Nanobody mutations against a DUF732 domain-containing protein

An arginine projects from a helix at the binding site of the target, a DUF732 domain-containing protein, placing a positive charge near a patch of hydrophobic side chains.

Target sequence: MAGAVACSPAPADEPILPREKVDQKAWQTDFERTYPDGTFSFERIYKLIADTCDDSDDELNMQVAIAHDNGTMDNLDGLRMGMRYVCPTRVDRIDAAVKSVNSR

Starting nanobody: QVKLQESGGGLVQPGESLTLSCAVSVRNFDDMAFGWYRQAPGKQREMVASINFFGITKYLDSVKGRFTVSRDNTKNTVKLQMNSLKPEDTAIYYCNAESLRGRDAYNYWGQGTQVTVSS

Every structure here is predicted, and each verdict on binding is computed from those structures rather than measured. Numbering is sequential along each chain, not by an antibody scheme, and residues are the binder's unless marked as the target's. The baseline is the best design so far.

1. The binder bearing F53S/E98T is predicted to engage the target about as tightly as the starting baseline. In CDR2, S53 keeps the backbone hydrogen bond to target R44 but leaves target L48. In CDR3, T98 loses the hydrogen bonds to target N70 and T72. New bonds from N52, F54 and G102 to target N75, T39 and D55, respectively, may compensate. Neither mutation is kept.

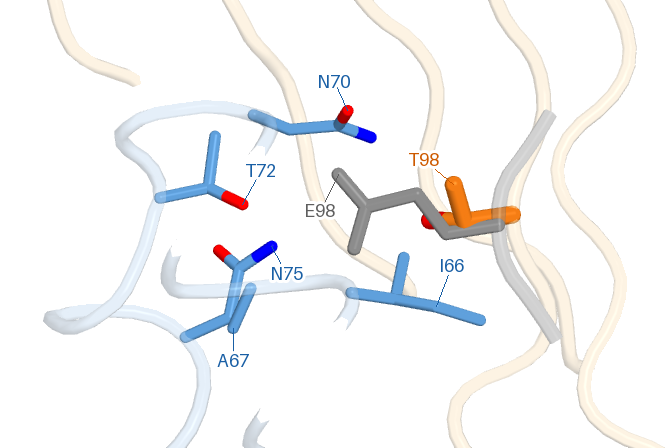
E98T near target I66, N70 and T72, with the old side chain gray, the new one orange and target residues blue. Only one of the repeated predictions is pictured each time, with dashes for its possible hydrogen bonds; a bond that most other predictions lack is treated as absent in the text.

2. In the model, E98D/G102D renders the binder less sticky. D98, one carbon shorter than glutamate, loses the bonds to target N70 and T72, and N107 also loses its bond to target N70. D102 only grazes target I66. Shorter reach is a plausible cause, though neither mutation is isolated.

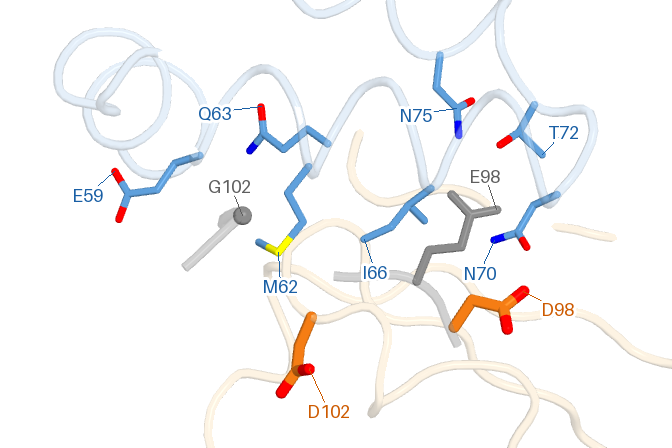
E98D/G102D with target E59, I66, N70 and T72.

3. The N96T/R101G variant is expected to engage the target less strongly than the baseline. T96 gives up only a faint contact with target N70, while G101 trades a salt bridge with target D51 for a backbone bond to target Q63. The lost charge pair is the likelier cost.

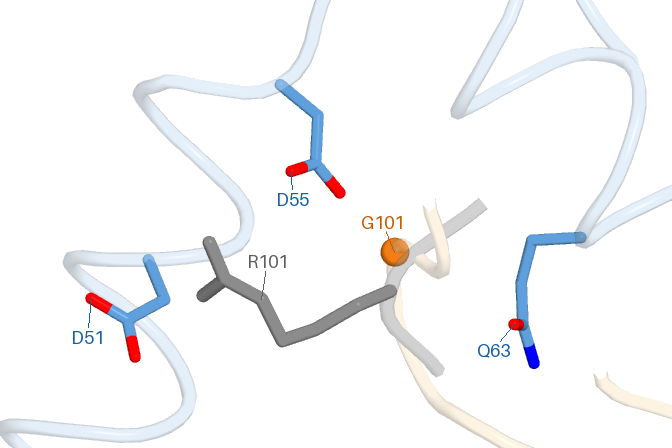
R101G with target D51, D55 and Q63.

4. The predicted effect of D31T/S99H/N107G on binding is detrimental. In the baseline, D31 rests against target L48, S99 has no stable partner, and N107 touches target I66 and bonds to target N70. The variant cannot be placed reliably, so contacts cannot apportion the loss.

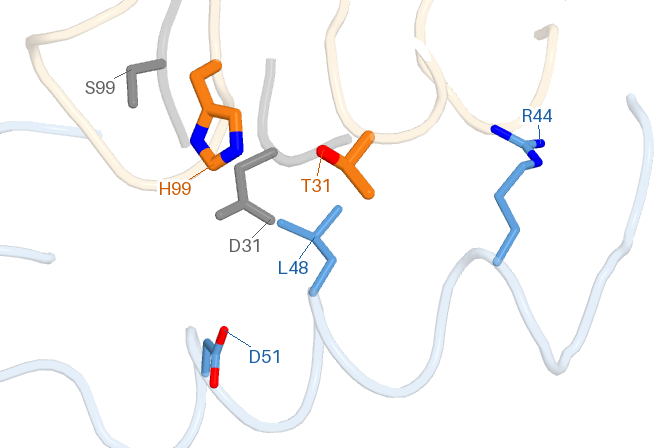
D31T/S99H with target R44, L48 and D51.

5. Computationally, the binder carrying F54P/L100Y binds unfavorably compared with the baseline. F54 ordinarily nestles among target F31, I45, L48, I49, G78 and L79, and L100 shares part of that patch. Proline may distort CDR2 and tyrosine may crowd the site, but the modelled complex is too uncertain to tell.

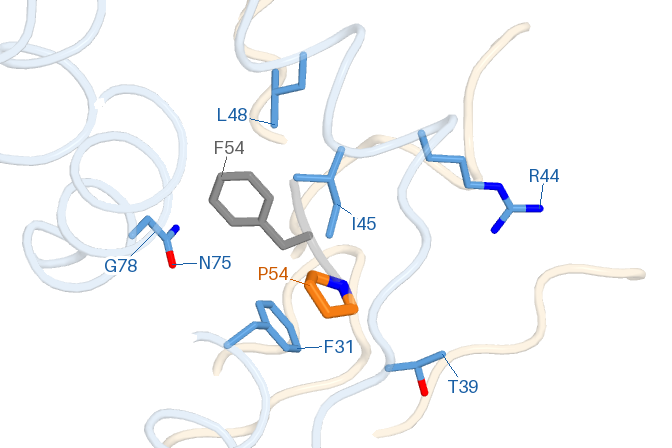
F54P with target F31, T39, I45, L48 and G78.

6. D30E/F53M is worth a look, because it improves predicted binding. In CDR1, where D30 only brushes target R44, E30 lies against it and adds a backbone bond. M53 retains its own backbone bond to that arginine but leaves target L48. D31 exchanges an acidic neighbour, target D51, for a salt bridge with target R44, while N52 bonds to target N75 and the F54 backbone pairs with that of target T39. Better charge matching probably contributes. Both mutations enter the baseline.

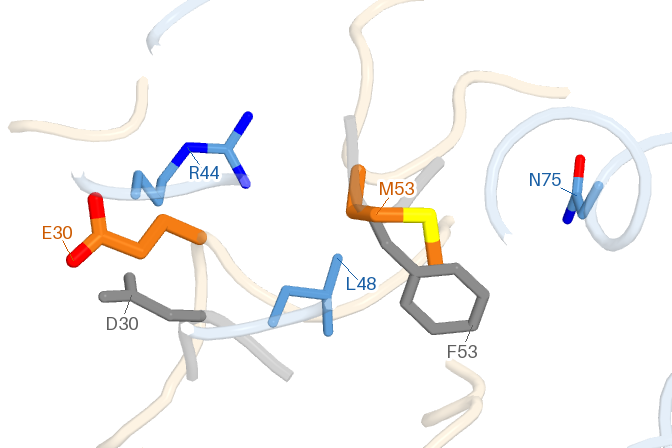
D30E/F53M with target R44, L48 and N75.

7. The binder bearing E30T/E98I/G102R is predicted to engage the target far less tightly than the new baseline. T30 hardly reaches target R44, and the D31 salt bridge disappears. I98 still meets target I66, but its side chain cannot hydrogen-bond to target N70 or T72. R102 finds no lasting partner. Weakening two polar clusters at once may explain the drop.

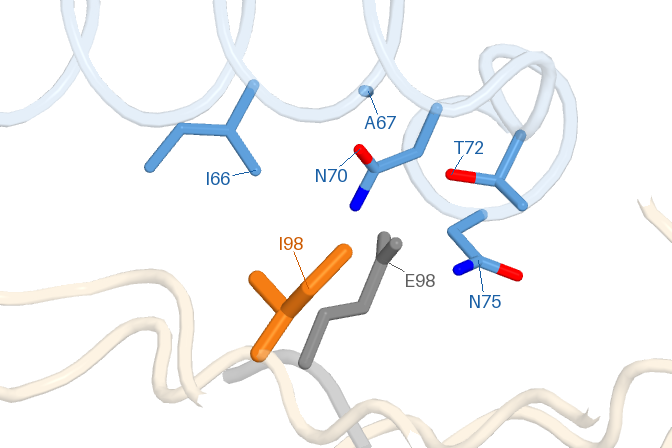
E98I with target I66, N70, T72 and N75.

8. As modelled, F54L/A105L makes the binder much less sticky. L54 keeps target I45, L48 and G78 but loses target F31 and the backbone bond to target T39, and CDR1 loosens around target R44. L105 gains packing against target M62 and I66, apparently too little to offset those losses.

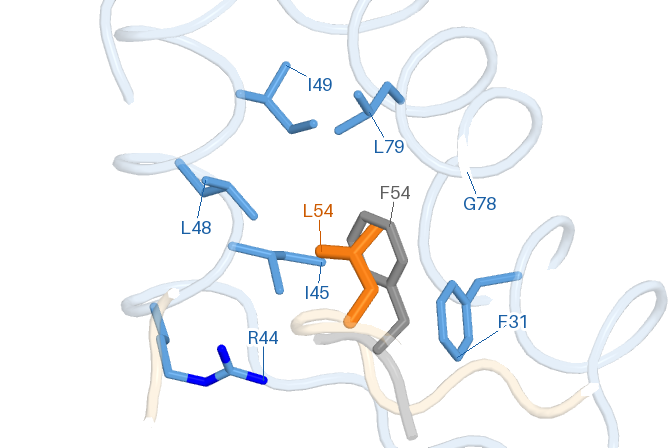
F54L with target F31, I45, L48 and G78.

9. The D31R/N52D variant is expected to engage the target far less strongly than the baseline. R31 replaces the acidic partner of target R44 with a like charge and merely skims target K47. D52 loses the bond to target N75, and K58 its bond to the backbone of target G71. Either mutation could be responsible.

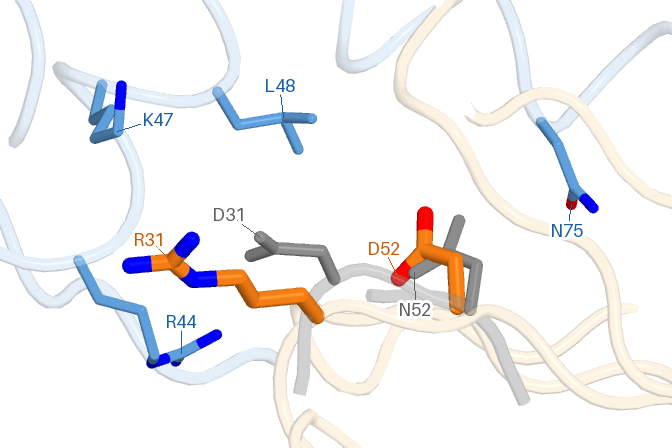
D31R/N52D with target R44, K47 and N75.

10. The computed effect of M53D/E98V on binding is strongly detrimental. D53 keeps the backbone bond to target R44 but sets a charge against hydrophobic target L48, and the D31 salt bridge goes. V98 retains target I66 without the bonds to target N70 and T72. Both positions seem chemically mismatched.

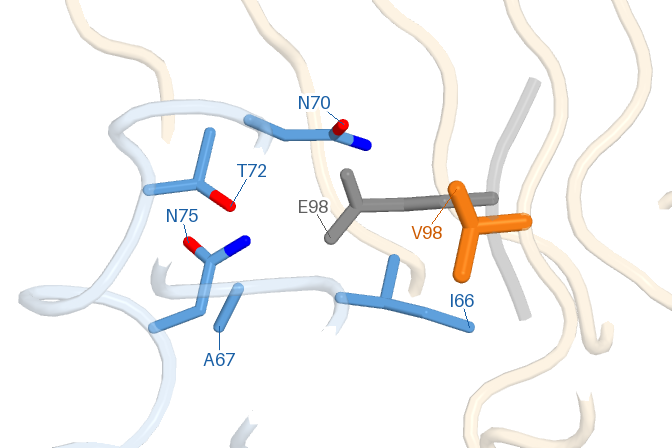
E98V with target I66, N70 and T72.

11. Computationally, the binder carrying F54M/L100I binds far less favorably than the baseline. M54 preserves most of the hydrophobic contacts but loses the backbone bond to target T39. I100 gives up the backbone bond to target Q63 and scarcely meets target L79, while R103 loses its salt bridge with target E59. Shape appears to matter here as well as hydrophobicity.

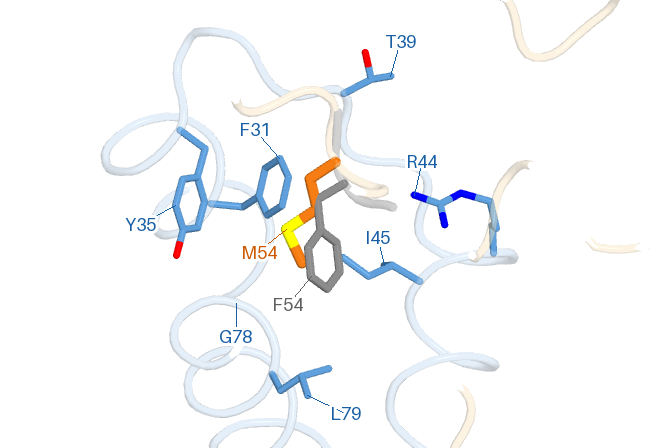
F54M with target F31, T39, I45 and G78.

12. E98I/G102E is worth a look, because it sharply impairs predicted binding. I98 lies against target I66 and N70 but forfeits the glutamate's hydrogen bonds, and N107 leaves target I66. E102 makes no stable contact, perhaps repelled by target D55 and E59, which the glycine lightly touches.

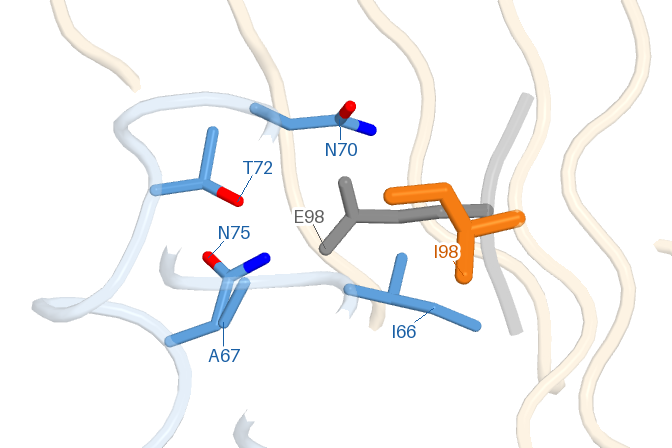
E98I with target I66, A67, N70 and T72.

13. The binder bearing R103P/D104L is predicted to engage the target less tightly than the baseline. P103 loses the salt bridge with target E59, and position 104 has no steady partner before or after. The D31 salt bridge also goes. Added packing by L100 on target I66 and A105 on target M62 seems not to repay the lost charge pairs.

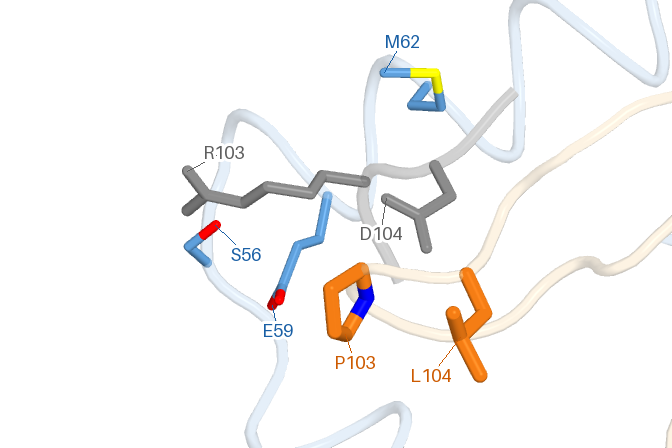
R103P/D104L with target S56, E59 and M62.

14. In the model, N52L/L100D renders the binder far less sticky. No dependable arrangement of the complex emerges. Judging from the baseline, leucine would remove the side-chain bond to target N75, and aspartate would put a charge beside hydrophobic target L79.

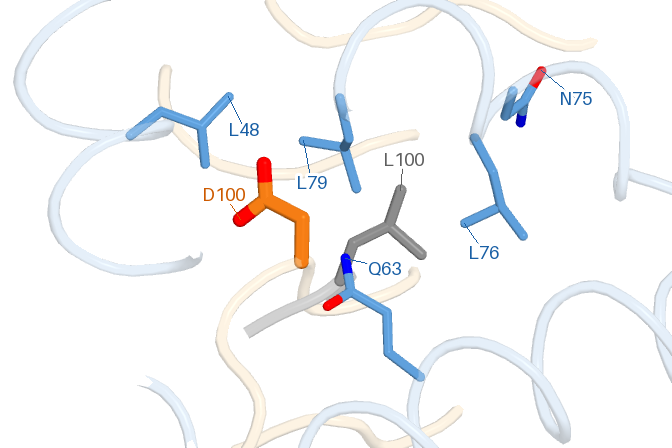
L100D with target L48, Q63 and L79.

15. The F54T/G102F variant is expected to engage the target much less strongly than the baseline. Its placement is uncertain. Threonine is probably too small to fill the space beside target F31 and I45, while phenylalanine may crowd CDR3 near target D55 and E59.

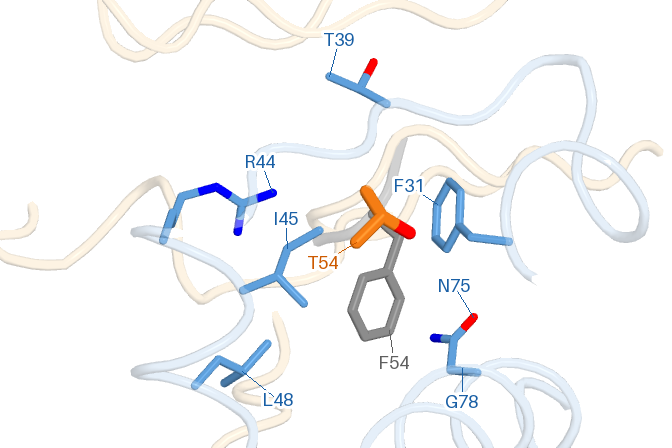
F54T laid onto the earlier design's pose, with target F31, I45, L48 and G78.

16. The predicted effect of A33S/S99L on binding is strongly favorable. In CDR1, S33 adds a hydroxyl and turns a glancing contact with target N75 into a hydrogen bond. L99, like the serine before it, has no stable target contact, so any contribution is presumably indirect. E98 now also bonds to target N75, M53 reaches target L79, and L100 meets target I66. Both mutations join the baseline, with neither isolated as the cause.

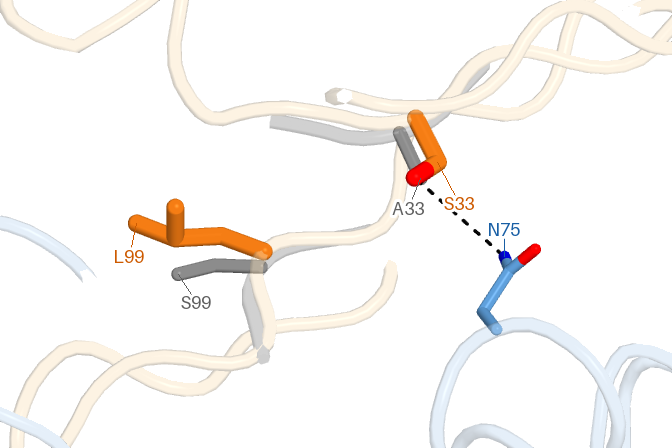
A33S/S99L with target N75.

17. Computationally, the binder carrying N52S/E98D binds far less favorably than the updated baseline. Both side chains shorten. S52 loses the bond to target N75, and D98 keeps its bond to target N70 but not those to target T72 and N75. S33 lets go of target N75 too, suggesting that this network depends on reach.

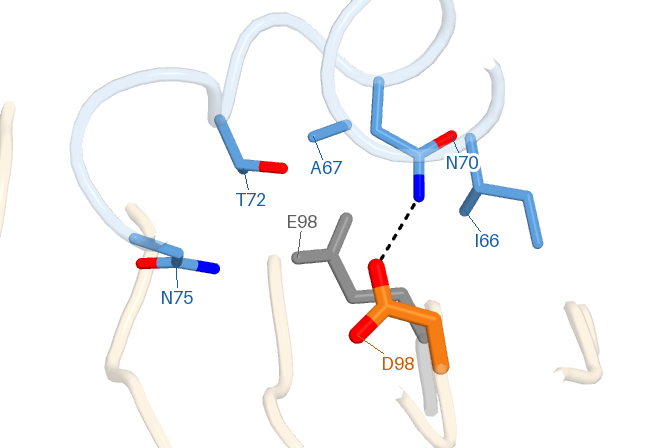
E98D with target I66, N70, T72 and N75.

18. M32W/I56V/Y106G is worth a look, because it improves predicted binding. V56 rests against target Y35 just as isoleucine does, position 32 still lacks a steady target contact, and position 106 still only grazes target I66. The S33 bond to target N75 is lost, so the contacts do not explain the gain. All three mutations are kept.

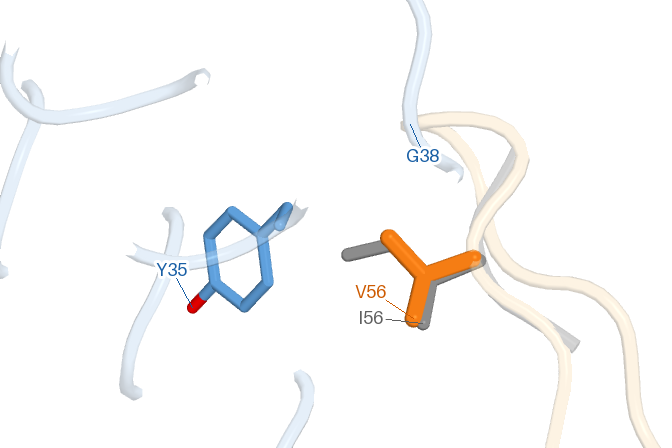
I56V with target Y35 and G38.

The best design carries D30E/M32W/A33S/F53M/I56V/S99L/Y106G and is predicted, with a confidently modelled interface, to bind far better than the start.

Final sequence: QVKLQESGGGLVQPGESLTLSCAVSVRNFEDWSFGWYRQAPGKQREMVASINMFGVTKYLDSVKGRFTVSRDNTKNTVKLQMNSLKPEDTAIYYCNAELLRGRDAGNYWGQGTQVTVSS

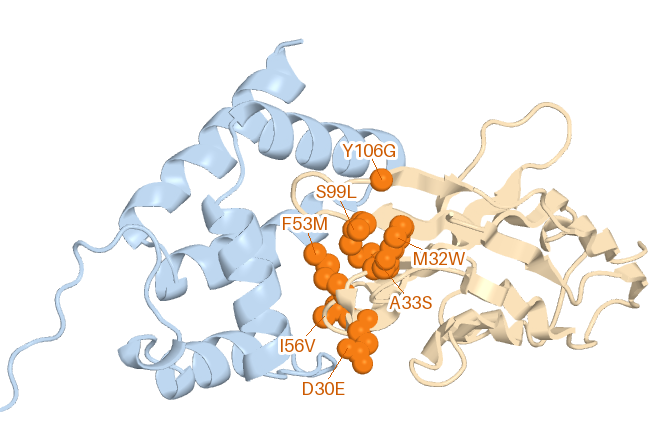
The whole final complex, with the target pale blue, the binder pale orange and side chains that differ from the start as orange spheres.

The predictions favor a hydrophobic centre with phenylalanine at 54, against target F31, I45 and G78, and leucine at 100, against target Q63, I66 and L79. Every variant replacing either fares worse, even with a similar side chain. Mutations always come in groups here, however, so each positional preference is an inference.

Around that centre, the models favor polar side chains with enough reach: asparagine at 52 for target N75, and glutamate at 98 for target N70, T72 and N75. Threonine at 98 breaks even in a variant that gains bonds elsewhere. Matching charges complete the interface, with E30 and D31 at target R44, K58 at target D74 and R101 at target D51. Arginine at 103 also seems worth keeping, although its bridge to target E59 is not among the final contacts.

The predictions argue against aspartate or a purely hydrophobic side chain at 98, a positive charge at 31, an acid at 53 or 100, and replacing the glycine at 102, whose backbone bonds to target D55 in the final design.